Target, growth arrest-specific protein 6-like from Orectolobiformes (carpet sharks and their relatives), possibly a single domain: MAAFRSRDLVNESESQTGWGLTFEATIRPKKHSGLVMALLTSEYNPMVKLDFSLQDRHEHFRLDLGMNTVIEMAGPDRLCDGQQVIVRVSETEVRLQVGDQEARHAVDAGDFAVLKTAWFSRTSVLCLGGLPGVEKLGYSWFLYSGCMQDIRLQGEEVDFNLAWYKHDAISSHSCPASAPL
Starting binder, a 73-residue minibinder: GSEFRPSAKQLKLHIVLAFQKGLTKEEILEALANYFKDVPDPELYKKAVRMVEEIDENGATPEFLKKFIYSAN

Structure prediction before any mutation:
Amino acid sequence: MAAFRSRDLVNESESQTGWGLTFEATIRPKKHSGLVMALLTSEYNPMVKLDFSLQDRHEHFRLDLGMNTVIEMAGPDRLCDGQQVIVRVSETEVRLQVGDQEARHAVDAGDFAVLKTAWFSRTSVLCLGGLPGVEKLGYSWFLYSGCMQDIRLQGEEVDFNLAWYKHDAISSHSCPASAPL
Amino acid sequence: GSEFRPSAKQLKLHIVLAFQKGLTKEEILEALANYFKDVPDPELYKKAVRMVEEIDENGATPEFLKKFIYSAN
């Protein structure tokens, strides 16, 4: 897993007019569960969270705004073969794409305003593949195993050299071969 | 390593998300006990146990978990 201060990743003057949040990555998980990403306030309150877990012999993705699950959908077959993930939050809609699977949900204006305010405070933290300290607490279902590549936040490539916290469970540079289920 | 230790706020997040995922009080307490065997911080451990007990006593409903995570204490 890796953790980043969002201000180190996206430090340009973003327009607040028509603002939305976009996260992209290619995932190649080795397990049937894990955290893809979480955006947290400086007080570690959830802003956006995407995780997956096995339900009825198939991986299901859950996208949360704050503490509210706004999308839950079945993922594509063979996540380990590499799947593009796109999270997009706009003023009116949240969208999740994982490979050839897509879902949309209307956004509550209050939840969007909270997200936008938290983002423009410039104090948020991006977590990839886990929450800091989760492996030490035995909550292994949250820990992502495998690689993530082509990671972007607000269109900007996430540079792992900017991480203030890293754990060796995730690689952005050398992904393992696809693992069978 | 020694480079990272969870704060009380980070433990709060982990505990809330563990309940949200459906872990039982007993599973969460066991994980905390195992962690704090190797990390001698009895005050943080007591705080973590109290958080688990408070959520369990009130019920790990979406409404309570949301209220709990956003509380100042």

The binder is a small helical protein, and its first helix does much of the work. On the target, that helix meets a largely greasy surface built from L40, P46, L131, V134, L137, Y139, W141 and F142, with charged residues such as E43, K49 and K136 around it. The binder's L13, H14, L17 and A18 face this surface, while its K9 pairs with the target's E43. Nearby, the binder's F4 lies against P132, G133, W164 and Y165, its Y35 covers K136 and L137, and its last helix places I69 and Y70 near N45 and M67.

No laboratory measurements stand behind what follows: the structures and the binding outcomes are all computed predictions. Each mutant is compared with the working design, the best binder so far.

### L17→K / Y70→Q

What happens to affinity for the target when L17→K/Y70→Q is introduced into the binder?

Predicted affinity falls sharply, so the working design stays as it is. In the first helix, L17 packs on the target's K49 and F142; in the last, Y70 packs on N45 and M67. With both changed, the model no longer settles on a reliable placement, so new contacts can't be read. One likely factor is that K17 brings a positive charge towards the target's K49, also positive. The pair doesn't show how much Y70→Q adds.

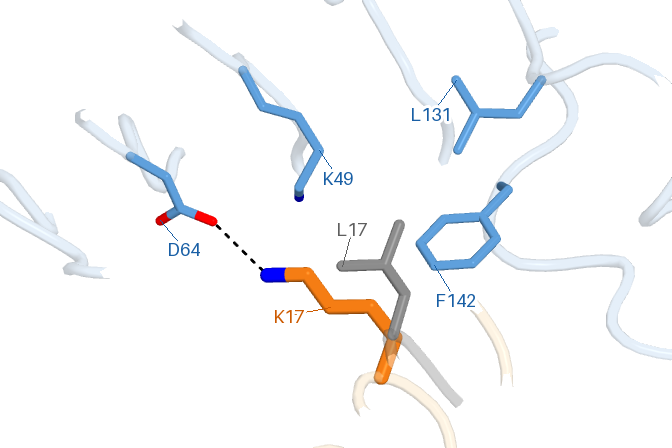
L17→K beside the target's K49, D64, L131 and F142, with the old side chain gray, the new one orange and the target blue. Each close-up shows one of several predicted models, with close polar atoms joined by dashes; some don't hold up in repeat predictions, and the text doesn't count them.

### F4→R / A18→L

In the computational model, does F4→R/A18→L tighten or loosen the complex with the target?

Neither; the modelled complex is about as strong as before, and the working design is kept. F4, in the loop before the first helix, loses nearly all its packing: R4 only grazes the target's Y165. In the helix, L18 still packs on Y139, as A18 does. The binder's Q10 also gains an H-bond to the backbone of P132, which may help offset the lost ring.

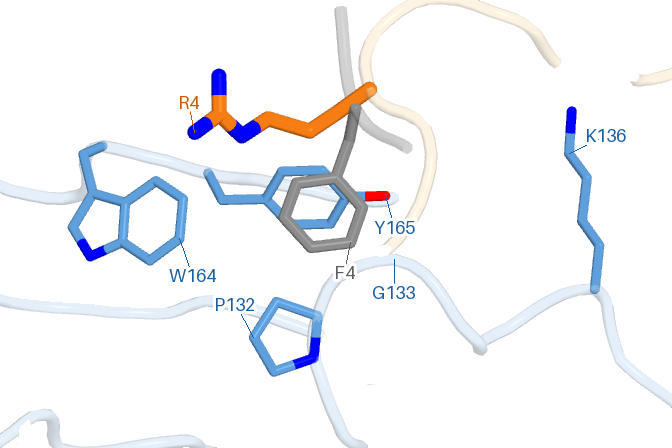
F4→R near the target's P132, G133, K136, W164 and Y165.

### K9→I / A18→P

Is this binder a worse binder after K9→I/A18→P than the working design is?

Yes, it is predicted to bind worse, and it is set aside. I9 still packs on the target's E43 but cannot keep K9's salt bridge. P18 touches Y139 and W141, more than A18 does, so contact at that position isn't what is missing. Proline tends to disrupt helices, and position 18 is inside one, which may be part of the cost. The two mutations are not separated.

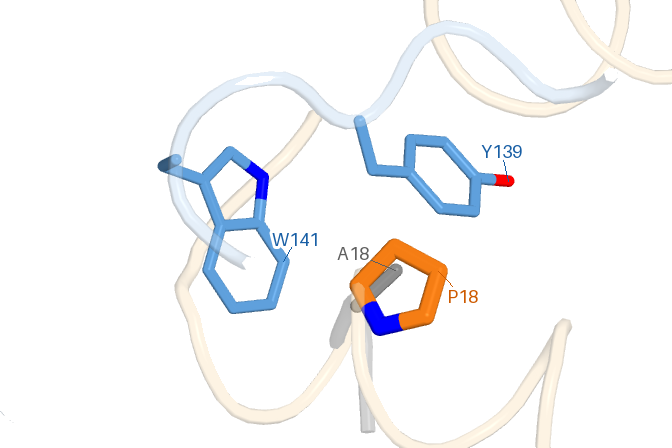
A18→P beside the target's Y139 and W141.

### F4→L / Q20→E

Sort F4→L/Q20→E into one of three bins: stronger binder, weaker binder, or no change.

No change, by prediction; the working design carries on. L4 keeps F4's packing on the target's W164 and Y165 but gives up P132 and G133. E20, in the first helix, sits near D64, another negative charge. That should be mildly unfavorable, yet no net penalty appears, perhaps because L4 is still greasy enough to hold part of its patch.

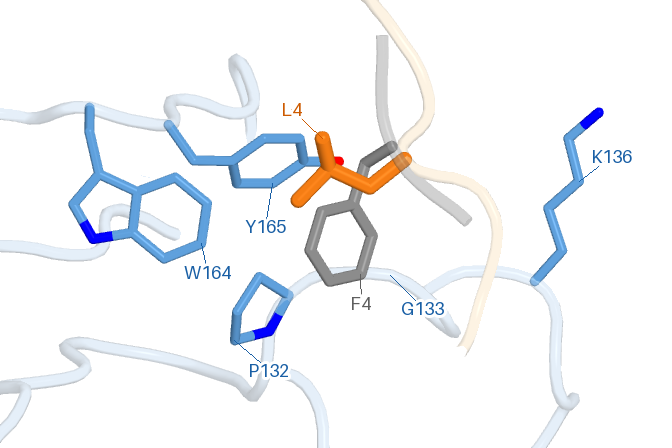
F4→L near the target's P132, G133, K136, W164 and Y165.

### L65→I / Y70→V

What happens to affinity for the target when L65→I/Y70→V is introduced into the binder?

It is predicted to fall, and the working design is unchanged. Both positions are in the last helix. I65 brushes the target's M67 just as L65 does. V70 loses Y70's packing on M67 and only skims N45. Valine is much smaller than tyrosine, so lost coverage is a reasonable suspect, though the mutations were made together.

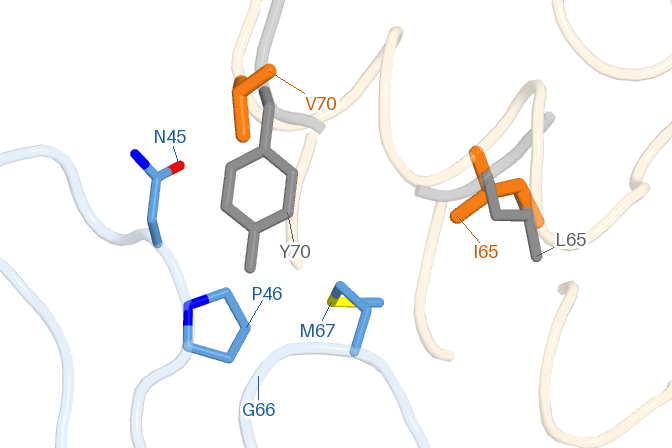
Y70→V and L65→I by the target's N45, P46, G66 and M67.

### Q20→I / Y35→F

In the computational model, does Q20→I/Y35→F tighten or loosen the complex with the target?

It loosens the complex, so the mutant is not kept. F35, in the second helix, still packs on the target's K136 and L137, as Y35 does. I20 keeps only slight contact, now with R62 and M67. A greasy side chain may suit such charged surroundings less well than glutamine, but the tyrosine's missing hydroxyl could also matter.

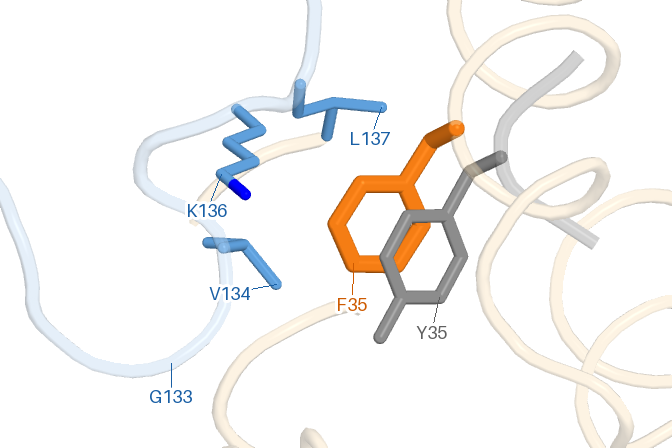
Y35→F against the target's G133, V134, K136 and L137.

### F4→Q / Y70→K

Is this binder a worse binder after F4→Q/Y70→K than the working design is?

No, it is expected to bind about the same, and the working design remains. That is surprising on contacts alone: Q4 barely meets the target's G133, and K70 barely meets N45, with M67 lost. Elsewhere, the binder's P6 now packs on V134, and its Q10 and Q20 form H-bonds to the backbones of P132 and M67. These gains may balance the losses.

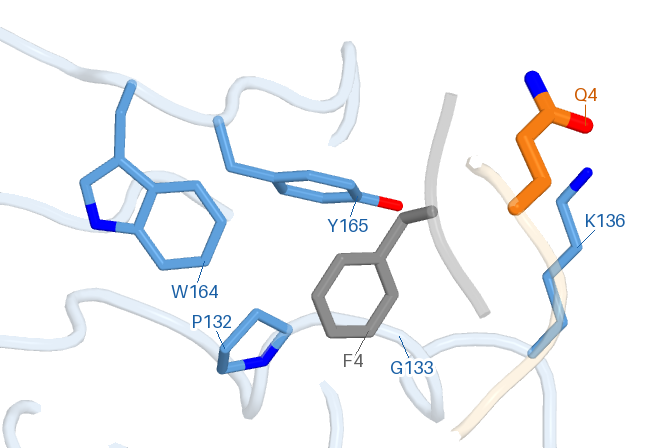
F4→Q near the target's P132, G133, K136, W164 and Y165.

### H14→F / L17→I

Sort H14→F/L17→I into one of three bins: stronger binder, weaker binder, or no change.

No change is predicted, and neither mutation is carried forward. In the first helix, F14 keeps the target's V134, L137 and Y139 but loses L131 and H14's H-bond to the backbone of P132. I17 holds K49 and F142 and adds W141. Both new side chains are greasy, which suits this surface and may make up for the lost H-bond.

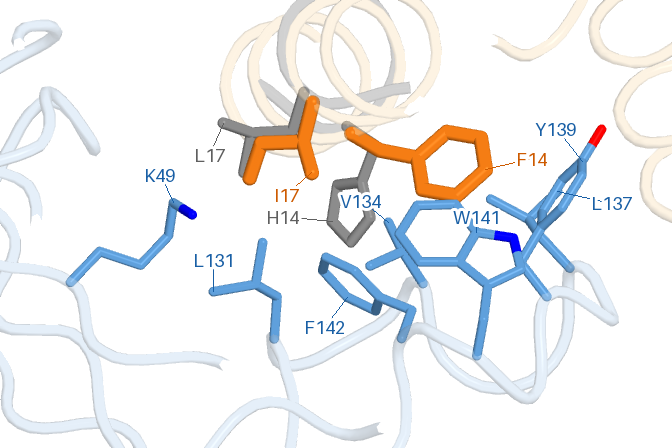
H14→F and L17→I among the target's K49, L131, V134, L137, Y139, W141 and F142.

### Q10→M / V16→M

What happens to affinity for the target when Q10→M/V16→M is introduced into the binder?

Predicted affinity holds steady, so the working design stands. Q10, in the first helix, makes an H-bond to the target's Y44; M10 cannot replace it but packs on Y44 and P132. M16 packs on M67, where V16 only brushes it. Greasy packing seems able to stand in for the lost polar contact.

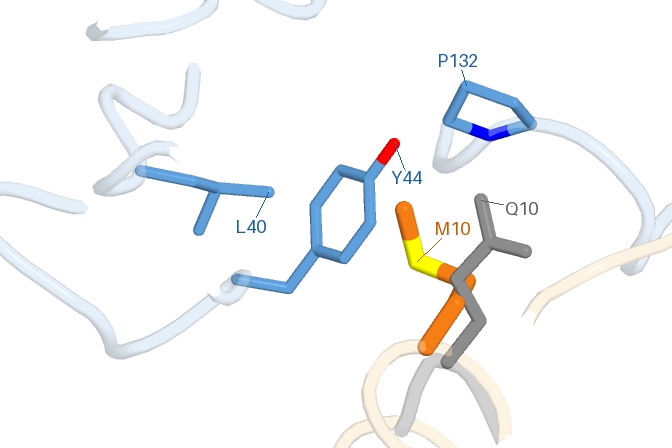
Q10→M beside the target's L40, Y44 and P132.

### A18→V / A31→I

In the computational model, does A18→V/A31→I tighten or loosen the complex with the target?

Neither; predicted strength is about the same, and the working design is retained. V18 keeps the target's Y139 and adds W141. I31, in the second helix, trades Y139 for L137, while the binder's L23 loses Y139. The extra bulk appears to rearrange greasy contacts without a net gain.

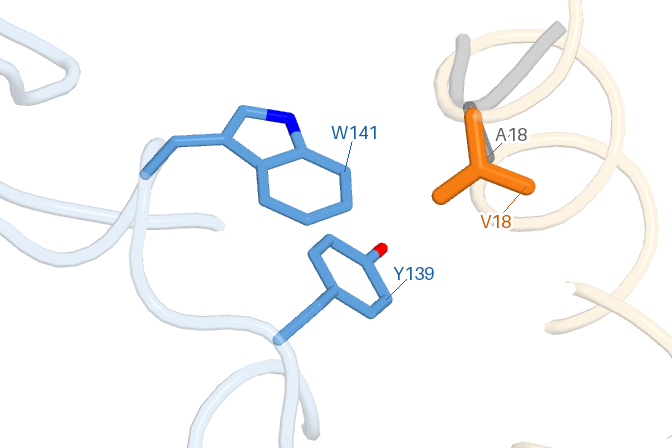
A18→V beside the target's Y139 and W141.

### L11→I / A31→G

Is this binder a worse binder after L11→I/A31→G than the working design is?

No, the prediction is about equal, and the working design goes on unaltered. L11, in the first helix, packs on the target's L137; I11 touches L137 and V134 only lightly. G31 loses Y139 and grazes L137. I11 is still greasy and still within reach, which may be why the loss is not felt.

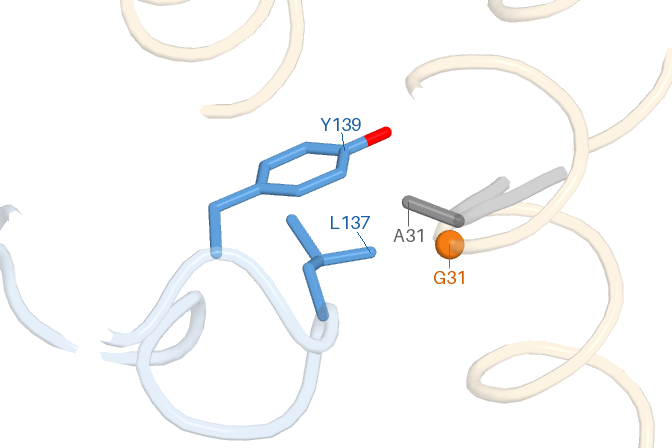
A31→G beside the target's L137 and Y139.

### F4→Y / H14→F

Sort F4→Y/H14→F into one of three bins: stronger binder, weaker binder, or no change.

Stronger binder, by prediction: this mutant becomes the working design. Y4 keeps all of F4's partners on the target: P132, G133, W164 and Y165. F14 packs on V134, L137 and F142, giving up L131, Y139 and the H-bond to P132's backbone. An aromatic ring at each position suits these greasy, ring-rich surroundings, though the pair cannot say which mutation matters more.

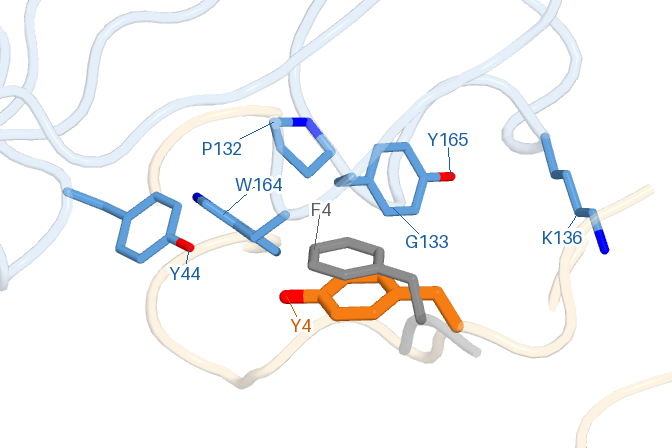
F4→Y near the target's Y44, P132, G133, K136, W164 and Y165.

### L65→V / Y70→G

What happens to affinity for the target when L65→V/Y70→G is introduced into the binder?

Predicted affinity falls steeply, and the working design, now with Y4 and F14, is kept. V65 still brushes the target's M67, but G70 has no lasting contact, where Y70 packs on N45 and M67. Glycine has no side chain to cover them, a likely part of the loss.

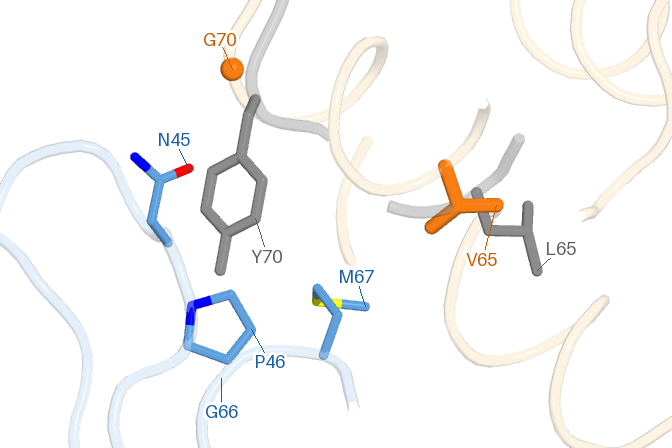
Y70→G and L65→V by the target's N45, P46, G66 and M67.

### P6→L / L23→E

In the computational model, does P6→L/L23→E tighten or loosen the complex with the target?

It tightens the complex, and both mutations join the working design. P6, in the loop before the first helix, packs only on the target's G133; L6 adds K136 and L137. E23, in the loop after that helix, merely skims Y139 and W141, where L23 packs. The binder's K9 and K21 also lose salt bridges to E43 and D51. The larger greasy side chain at 6 may outweigh this, but E23's share is unknown.

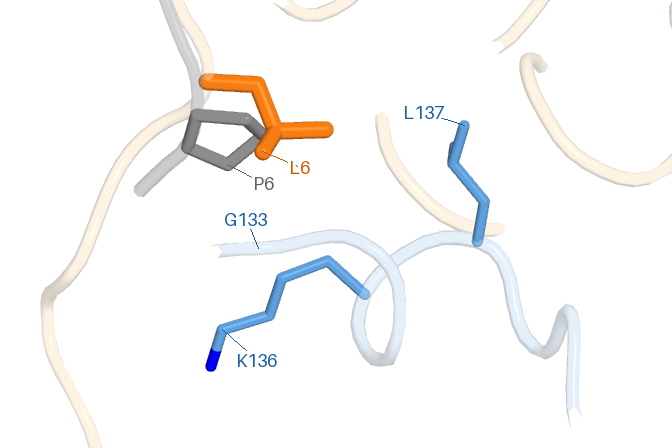
P6→L against the target's G133, K136 and L137.

### L11→A / I28→V

Is this binder a worse binder after L11→A/I28→V than the working design is?

Yes, it is predicted to be weaker, and it is dropped. A11 loses the target's L137 altogether, while V28, in the second helix, grazes Y139 just as I28 does. Alanine is probably too small to reach what leucine covers.

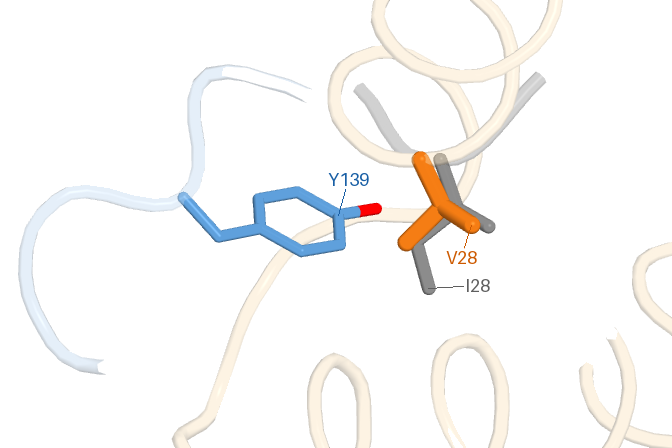
I28→V beside the target's Y139.

### A31→S / I69→M

Sort A31→S/I69→M into one of three bins: stronger binder, weaker binder, or no change.

Stronger binder, the model predicts, and the working design takes on both mutations. S31 exchanges A31's packing on the target's Y139 for an H-bond to the backbone of L137. In the last helix, M69 keeps I69's contact with M67 and adds N45 and P46. The binder's K9 regains its salt bridge with E43, and E23 now H-bonds to W141. Methionine's longer side chain may explain the wider packing; the pair leaves credit undivided.

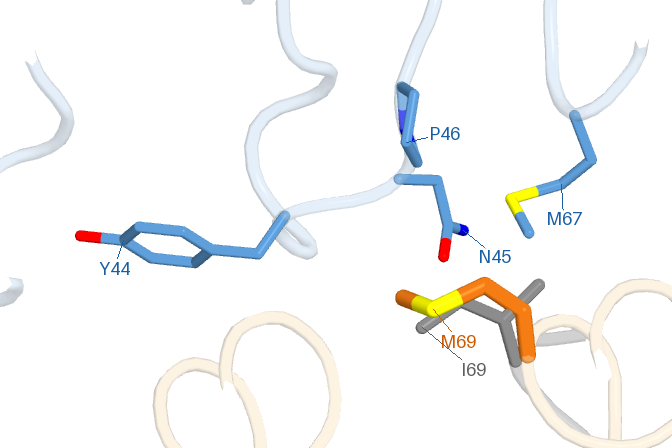
I69→M among the target's Y44, N45, P46 and M67.

### Y4→A / L6→M

What happens to affinity for the target when Y4→A/L6→M is introduced into the binder?

It is predicted to fall, so the working design keeps Y4 and L6. The contacts don't explain this: M6 packs on the target's G133, K136 and L137 just as L6 does, and position 4 only grazes K136 before and after.

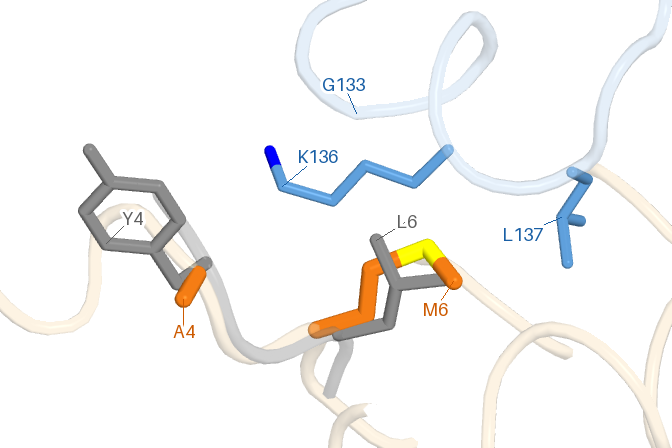
L6→M and Y4→A near the target's G133, K136 and L137.

### What this target wants from a binder

The best design overall is the working design that carries F4→Y, P6→L, H14→F, L23→E, A31→S and I69→M: GSEYRLSAKQLKLFIVLAFQKGETKEEILESLANYFKDVPDPELYKKAVRMVEEIDENGATPEFLKKFMYSAN

It is predicted to bind far more strongly than the starting binder, and the model places its interface with confidence.

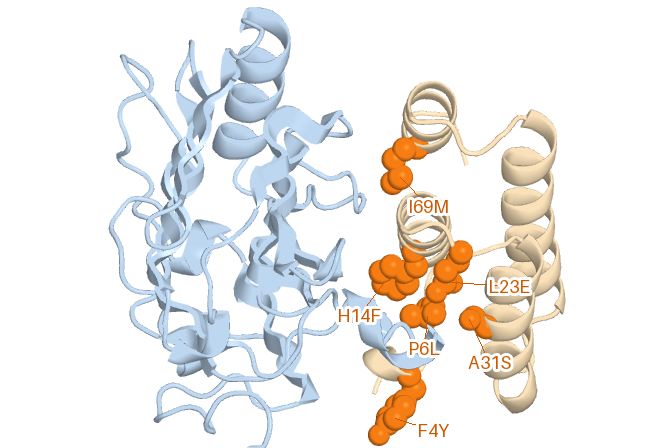
The whole final complex, with the target pale blue, the binder pale orange and the side chains that differ from the start as orange spheres.

The predictions favor a greasy face on the binder's first helix. L11, L13, F14 and L17 cover the target's L40, P46, L131, V134, L137 and F142. At 11, isoleucine is tolerated, while alanine appears in a weaker mutant; at 17, isoleucine is tolerated, while lysine appears in a much weaker one. A18 accepts leucine or valine, but proline there is a risk.

Before that helix, a leucine at 6 that reaches K136 and L137 looks useful. Position 4 is harder to read: tyrosine is in the best design, yet several unlike side chains hold steady in the starting binder.

In the last helix, the predictions favor methionine at 69 and tyrosine at 70, against N45, P46 and M67. Three of the four mutants that replace Y70 weaken, two of them severely, though the lysine one holds steady.

Polar groups appear to help at the edges: K9 beside E43, S31 at the backbone of L137, E23 near W141. Because every mutant here pairs two mutations, these remain leanings, best tested one mutation at a time.